The binder covers a long, largely helical surface of a phasin protein from Bradyrhizobium, where nonpolar patches lie among charged and polar side chains. It is a 75-residue minibinder with two helices joined by a loop. None of these designs has been made or assayed, so every structure and outcome is a prediction.

Target sequence: MASVEQLRRREGVNLVQLEADISSVRPGSSLTSIALPDYVEHTEGVTRVGALSAEAVIRDYESAAKEIEAMGTELIDAAQKCEALTAQVHDAIAFMRETAAGYREEGRKIFKRIEECALFTEDVRKTCEQVKRRMAEVSVGPSPDEELAPEDSELSGIAAKVTMNEVK

Starting binder: SEVEELIKKLKEAMKELEKAFNKFMKKMSKIANSTNSKKMKKIAKKLRKQYKEMSKENLETIKALREAYKAFKKQ

Computed backbone of the complex, before any changes:
Amino acid sequence: MASVEQLRRREGVNLVQLEADISSVRPGSSLTSIALPDYVEHTEGVTRVGALSAEAVIRDYESAAKEIEAMGTELIDAAQKCEALTAQVHDAIAFMRETAAGYREEGRKIFKRIEECALFTEDVRKTCEQVKRRMAEVSVGPSPDEELAPEDSELSGIAAKVTMNEVK
Amino acid sequence: SEVEELIKKLKEAMKELEKAFNKFMKKMSKIANSTNSKKMKKIAKKLRKQYKEMSKENLETIKALREAYKAFKKQ
Repeated sequence: MASVEQLRRREGVNLVQLEADISSVRPGSSLTSIALPDYVEHTEGVTRVGALSAEAVIRDYESAAKEIEAMGTELIDAAQKCEALTAQVHDAIAFMRETAAGYREEGRKIFKRIEECALFTEDVRKTCEQVKRRMAEVSVGPSPDEELAPEDSELSGIAAKVTMNEVK
Repeated sequence: SEVEELIKKLKEAMKELEKAFNKFMKKMSKIANSTNSKKMKKIAKKLRKQYKEMSKENLETIKALREAYKAFKKQ
């Protein structure tokens, strides 16, 4: 059962790491130094033409930074959807495994109960044979009372009780 | 079945993730090349490795769900 928990922990760690790596390329973290070259900051005595060119370069990097941020958000959202669905799959797997384990346990209990009833039935049968044998031994010494103990009546009662108990 | 529908939804989400990832990596590679950034190239390599691991884990998860469902139906 540890494998389901291990799978869940692996997925969560992977998503957190992916989000961290995406954030590291966003402008709000380390991309600022990449998106804005030192050319603009190092230009002294910039002419009117040079200033317009520098502004165009800055605008291009700002546009690229905003675009990569938007794509990063889309990627994180798609990864979160995948994680949510994968979590549902793990829950379904866990449910099926728990249900299957429950069926096996219930089946084992039923087979054990059947075995117990069979052993009890055999014990009853042996007891009945012992009683029958003892009654035959008592009858070997002839007695006027033998006709008062009808042979047909003593075999029936115990087997019926065992049958009722087995149903439960 | 509910299992096949869940697999379908996960496969569709994986396709959306692949598209979003390829789009992001294409743009990131353009910026990395135009700025000659070693840092962005390292991050791109790390992200590609992480995506491959996630894709593999998601496929293994689908396989595990099908195996669990087959075992469940045998009950």

Each trial mutates the parent sequence, meaning the best design so far, and is compared with it. Mutations always refer to the binder.

## Trial 1

Problem: What happens when F24M in the first helix is paired with L47I in the second?

Solution: The pair is expected to help and is carried forward. The binder's Phe24 lay across the target's Ile22, Val25, Ile68, Met71, Gly72 and Leu75; the slimmer methionine retains Ile22, Met71 and Gly72. At binder position 47, isoleucine keeps leucine's contact with the target's Asp21 and adds Leu18 and Ile22. A closer nonpolar fit there may contribute, but neither mutation is tested alone.

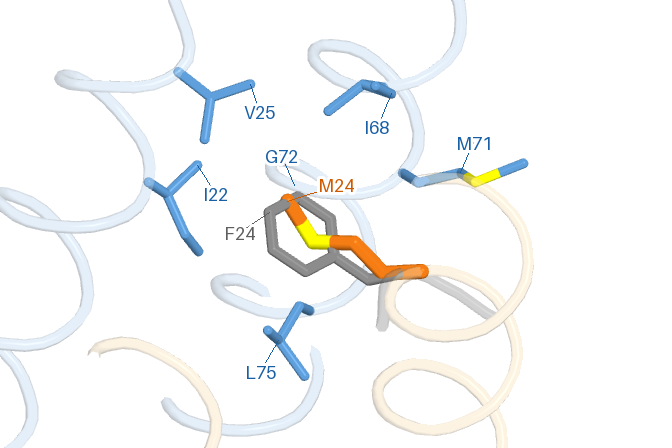
F24M near the target's Ile22, Met71 and Gly72, with the old side chain gray, the new one orange and target residues blue. Only one of the repeated predictions is pictured each time, with dashes for its possible hydrogen bonds; some don't hold up in repeat predictions, and the text doesn't count them.

## Trial 2

Problem: Does K46R, in the second helix, change the prediction?

Solution: It performs about the same in silico, so the parent sequence stays. The binder's Lys46 rests against the target's Asp21, and arginine adds a salt bridge to it. Both side chains are long and positive, which may make them interchangeable beside this acid.

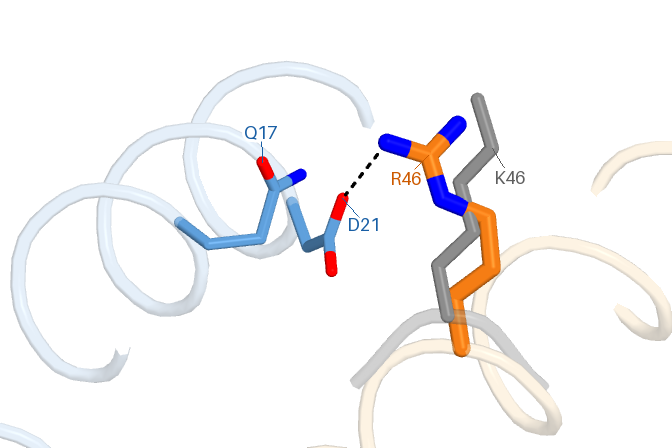
K46R beside the target's Gln17 and Asp21.

## Trial 3

Problem: How does the first helix respond to L17M?

Solution: The design is more likely to bind, by the model, and becomes the parent sequence. The binder's Leu17 touched the target's Ala78, Ala79 and Cys82. Methionine keeps the alanines, while the binder's Leu10 picks up Cys82. A flexible, unbranched chain may settle more easily over these small residues, though the contacts offer no clear explanation.

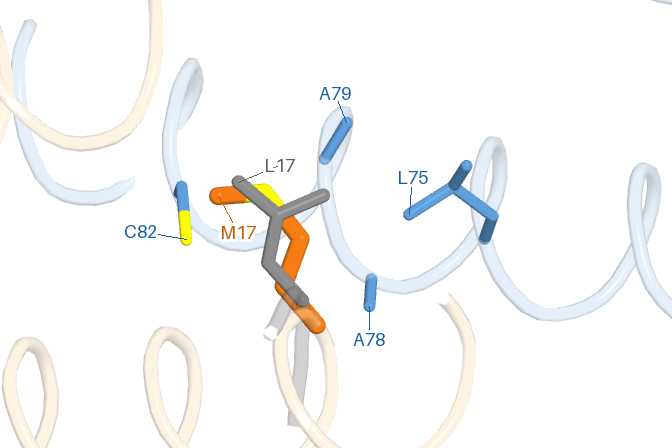
L17M with the target's Ala78, Ala79 and Cys82.

## Trial 4

Problem: What does M54V do in the middle of the second helix?

Solution: It is expected to reduce affinity and is dropped. The binder's Met54 reaches the target's nonpolar Leu18 and Ala79, whereas valine meets only the polar Asn14. Valine is probably too short to fill the space, and its branching is also less suited to a helix.

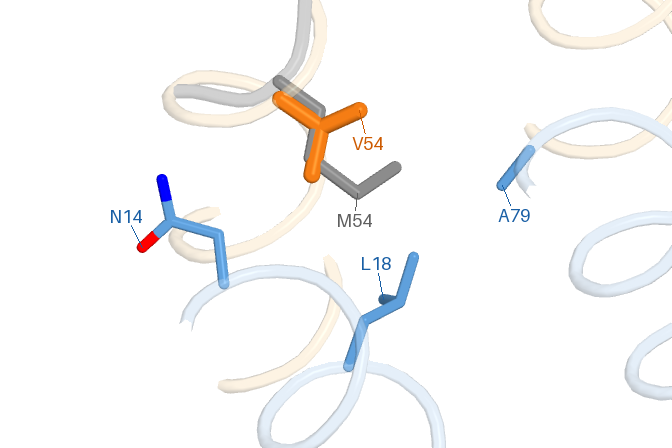
M54V among the target's Asn14, Leu18 and Ala79.

## Trial 5

Problem: E57D shortens an acidic side chain in the second helix. What follows?

Solution: Predicted binding is essentially unchanged, and the mutation is not kept. Like the binder's Glu57, aspartate forms a salt bridge with the target's Arg10 and a hydrogen bond with Asn14. It also touches the target's Leu7 and avoids crowding the like charge of Glu11, without evident benefit.

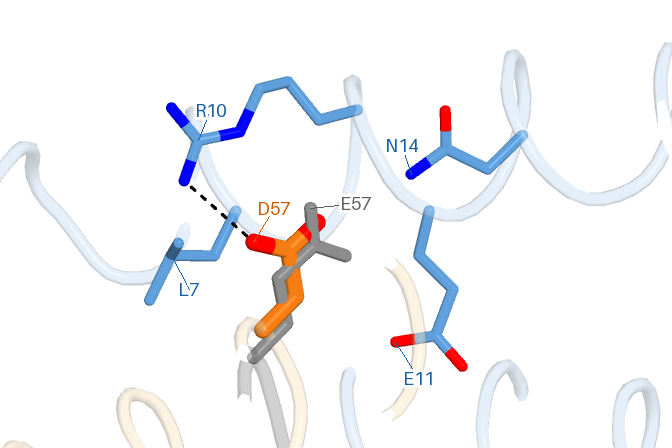
E57D with the target's Leu7, Arg10, Glu11 and Asn14.

## Trial 6

Problem: How do L10R, M24L, I47K and F72W fare together?

Solution: The variant underperforms badly in silico and is discarded. The model cannot place it reliably, so only the old contacts are known. The binder's Leu10 lay against the target's Cys82 and Leu85, and its Ile47 against Asp21 and Ile22; charges in these mostly nonpolar settings could be costly. Binder positions 24 and 72 also change shape against hydrophobic patches, so no single mutation can be blamed.

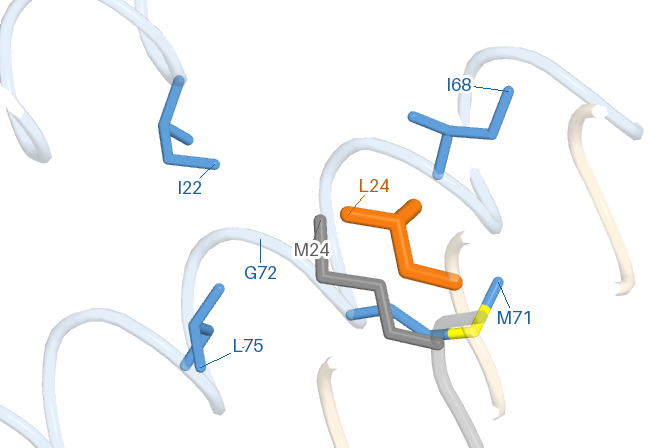
M24L near the target's Ile22, Ile68, Met71 and Gly72.

## Trial 7

Problem: What is the effect of placing a ring in the first helix with M24Y?

Solution: The design is about as likely to bind as before, by the model, and the parent sequence stands. Tyrosine preserves methionine's contacts with the target's Ile22, Ile68, Met71 and Gly72 and extends to Leu75. The patch seems to accept either a flexible chain or a ring, perhaps because glycine leaves room.

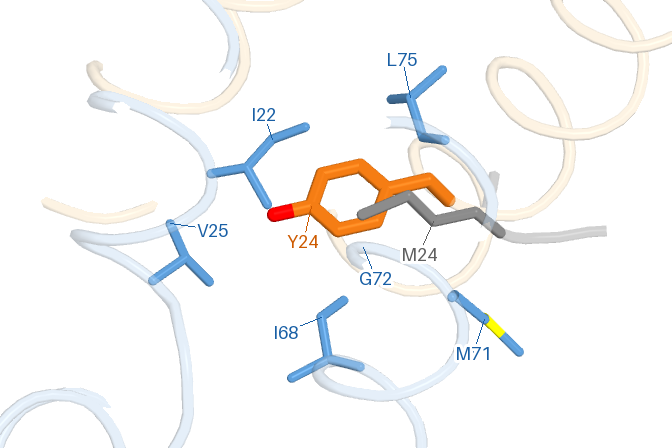
M24Y with the target's Ile22, Ile68, Met71, Gly72 and Leu75.

## Trial 8

Problem: K23N removes a positive charge from the first helix. Does it matter?

Solution: It is expected neither to help nor to hurt, and is left out. The binder's Lys23 leans on the target's Met71 and pairs with Glu74, while asparagine only grazes Met71. The salt bridge appears dispensable, as can happen when water competes for both charges.

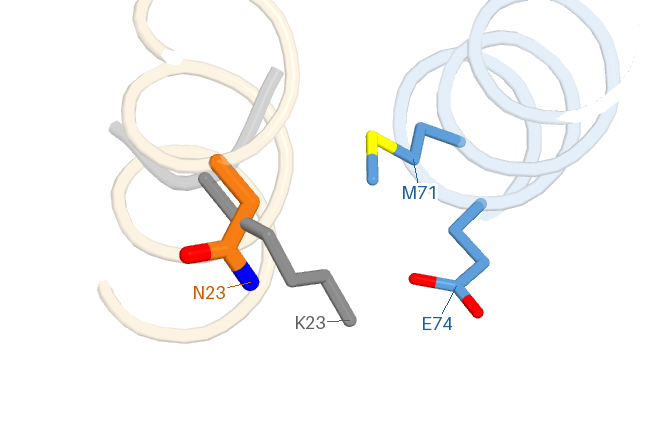
K23N beside the target's Met71 and Glu74.

## Trial 9

Problem: What results from combining A13K, S37E, E57Q and F72Y?

Solution: The set is expected to hurt severely and is rejected. No dependable binding arrangement emerges. The binder's Ala13 sat close to the target's Ala78, Lys81, Cys82 and Leu85, where lysine might be cramped or repelled. E57Q removes the charge that paired with the target's Arg10, F72Y brings a hydroxyl toward its Met96, Thr99 and Tyr103, and S37E puts an acid by its Tyr39. Their separate effects are unknown.

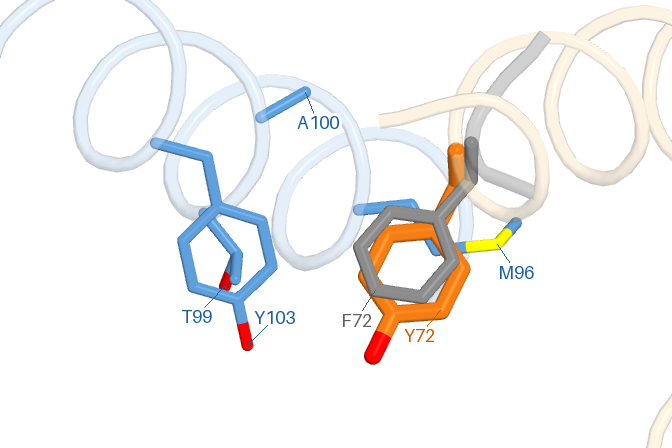
F72Y, with the variant laid onto the earlier design's pose, near the target's Met96, Thr99 and Tyr103.

## Trial 10

Problem: Where do K9E, N36G, K39H and I43K leave the design?

Solution: They leave it roughly level in silico and are not adopted. The binder's new His39 and Lys43 both hydrogen-bond to the target's Ser24, and Lys43 retains isoleucine's packing on Ser24 and Val25. Binder position 9 still touches the target's Leu85 despite reversing charge, and loop position 36 remains marginal. These sites may be tolerant, or gains and losses may cancel.

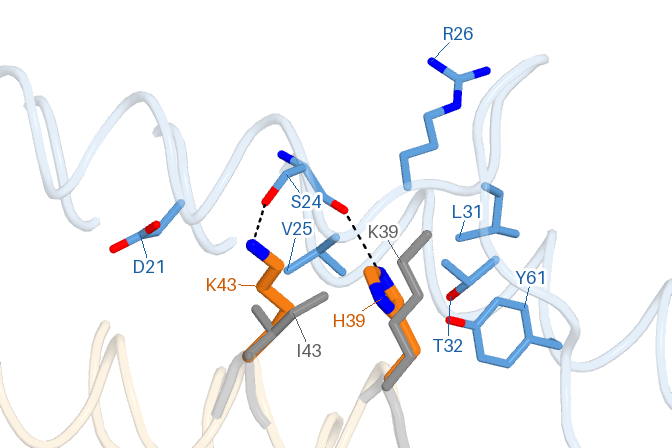
K39H and I43K near the target's Ser24, Val25 and Arg26.

## Trial 11

Problem: What if M24Y and E57D are joined by N58K and Q75L?

Solution: Together they are expected to enhance affinity, and all four enter the parent sequence. The binder's Asn58 touched the target's Cys82; lysine keeps that contact, adds Thr86, and forms salt bridges with Glu11 and Glu83. At the binder's tip, leucine extends glutamine's contact with the target's Ala100 to Tyr103. The binder's Tyr24 again reaches the target's Leu75, and its Asp57 holds Arg10 and Asn14. Since M24Y and E57D were each neutral alone, the gain plausibly involves N58K, Q75L or an interplay among the four.

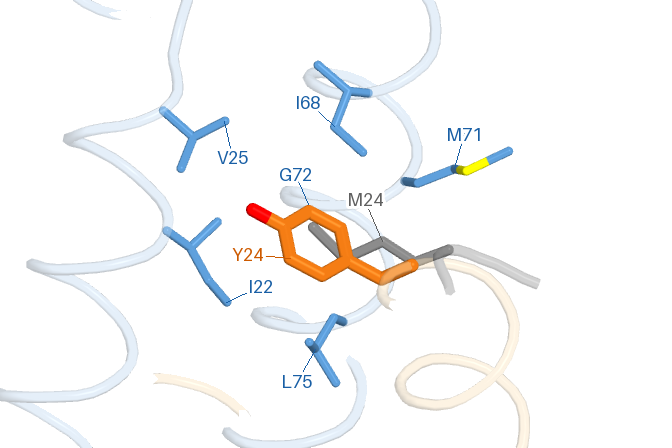
M24Y amid the target's Ile22, Ile68, Met71, Gly72 and Leu75.

## Trial 12

Problem: How does the design take to K27W in the first helix?

Solution: No real change in affinity is predicted, so lysine stays. The binder's Lys27 lies along the target's Glu67, Ile68 and Met71 and forms a salt bridge with Glu67. Tryptophan gives up the bridge and Ile68 but still covers Glu67 and Met71. Its broad ring may compensate, or the bridge may be worth little.

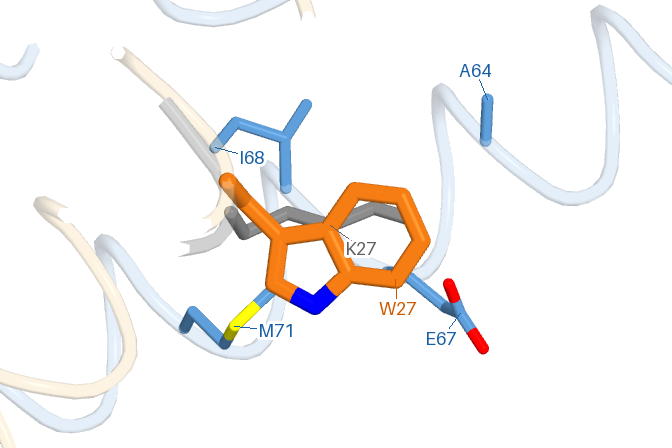
K27W with the target's Glu67, Ile68 and Met71.

## Trial 13

Problem: What do S34F and T35L do at the end of the first helix?

Solution: They make the design far less likely to bind, by the model, and are abandoned. The binder's Ser34 had no consistent partner, and its Thr35 touched the target's Ala35. The variant has no trustworthy placement, and the old contacts do not explain why. Larger nonpolar side chains might disturb the turn between the binder's helices.

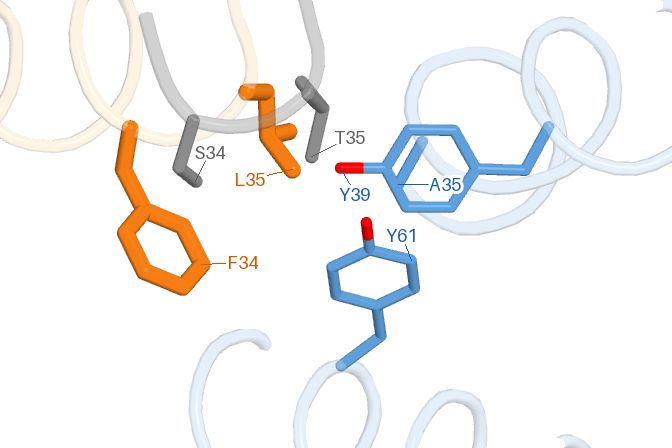
S34F and T35L, with the variant laid onto the earlier design's pose, near the target's Ala35, Tyr39 and Tyr61.

## Trial 14

Problem: What is the combined effect of K23R, Y24L, Q50A and T61A?

Solution: The variant underperforms in silico, and the parent sequence is retained. The binder's Arg23 still pairs with the target's Glu74, but its Leu24 loses tyrosine's contacts with Gly72 and Leu75. Q50A removes a hydrogen bond to the target's Asp21, and T61A removes one to Glu11 while loosening contact with Val89 and His90. Thinner packing and lost hydrogen bonds may share the responsibility.

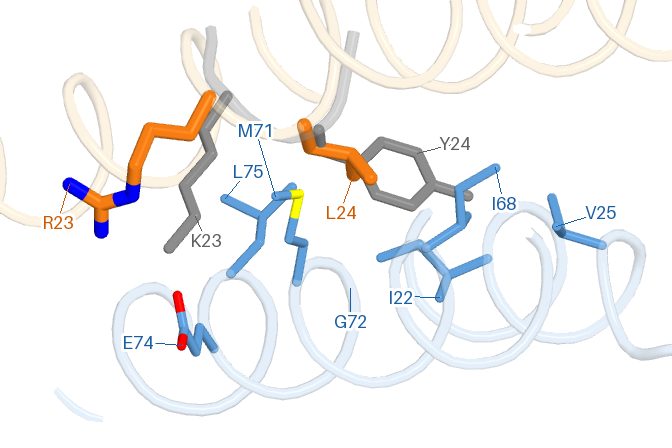
Y24L and K23R near the target's Ile22, Ile68, Met71, Glu74 and Leu75.

## Trial 15

Problem: How does the design fare with S37H, M40I, E60Y and L75Q?

Solution: The group is expected to hurt and is set aside. The binder's His37 gains a hydrogen bond to the backbone of the target's Ile34, but its Ile40 loses methionine's contact with that residue, keeping Leu31. Binder position 60 still touches the target's Leu7, and position 75 still meets Ala100 and Tyr103, now with a polar side chain. These modest changes point to no clear cause.

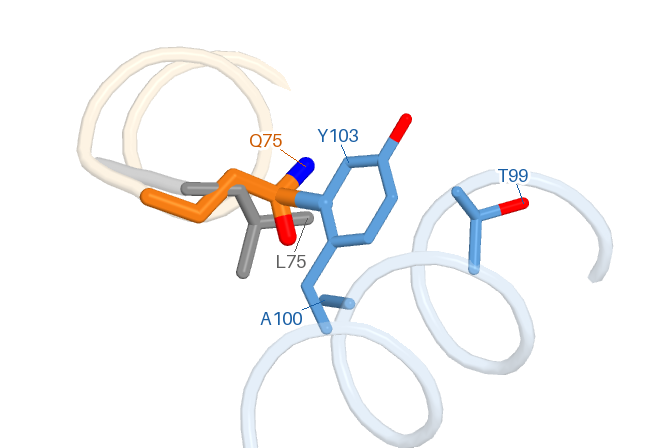
L75Q beside the target's Thr99, Ala100 and Tyr103.

## Trial 16

Problem: What comes of pairing A13M with Y24S in the first helix?

Solution: The pair is expected to reduce affinity sharply and is not kept. The model finds no convincing way to dock it. Serine would probably uncover much of the target patch around Ile22, Ile68 and Met71 that tyrosine filled, while methionine might crowd the target's Cys82, where the binder's Ala13 fitted. Either or both could be responsible.

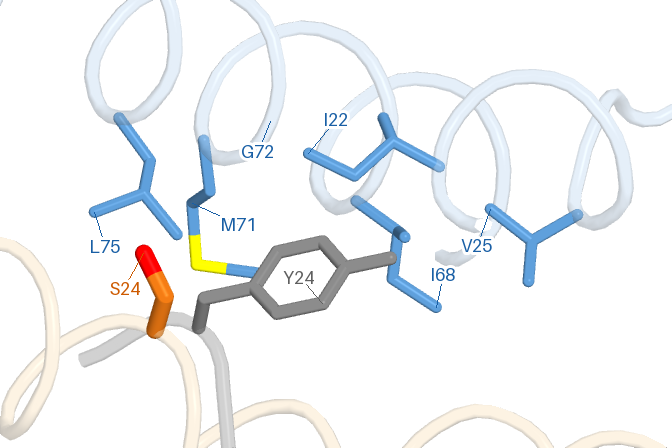
Y24S with the target's Ile22, Ile68, Met71 and Leu75.

## What the target wants

The best design comes from trial 11 and carries L17M, F24Y, L47I, E57D, N58K and Q75L relative to the start. It far outperforms the starting binder in silico, and its interface is predicted with confidence.

Final binder: SEVEELIKKLKEAMKEMEKAFNKYMKKMSKIANSTNSKKMKKIAKKIRKQYKEMSKDKLETIKALREAYKAFKKL

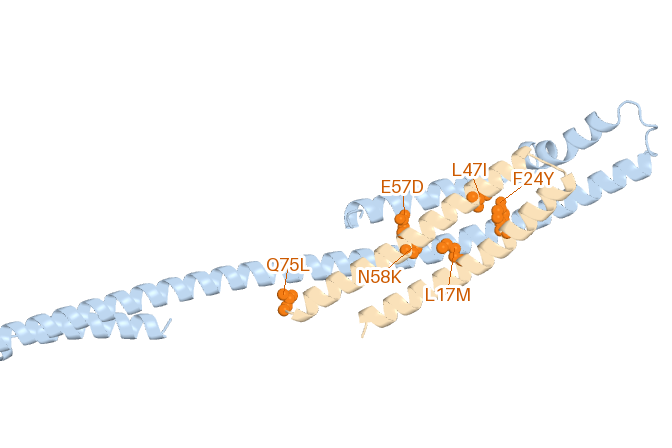
The final complex, with the target pale blue, the binder pale orange and the side chains that differ from the start as orange spheres.

The predictions favor a well-filled nonpolar interface. Binder position 24 suits methionine or tyrosine over the target's Ile22, Ile68, Met71 and Gly72. Methionine is preferred to leucine at binder position 17, against the target's Ala78 and Ala79, and to valine at 54, against Leu18. The binder's Ile47 by the target's Ile22, and its Leu75 by Ala100 and Tyr103, belong to favorable combinations.

Among polar contacts, the favored design offers an acid at binder position 57 for the target's Arg10 and lysine at 58 for Glu11 and Glu83. The binder's Gln50 and Thr61 supply hydrogen bonds, while its positions 23, 27 and 46 tolerate the substitutions tried.

The predictions discourage shortening binder position 54. They also caution against enlarging Ala13, shrinking position 24 to serine, charging 10 or 47, replacing Phe72, or adding bulk at 34 and 35, although each of these binder changes was tested only alongside others.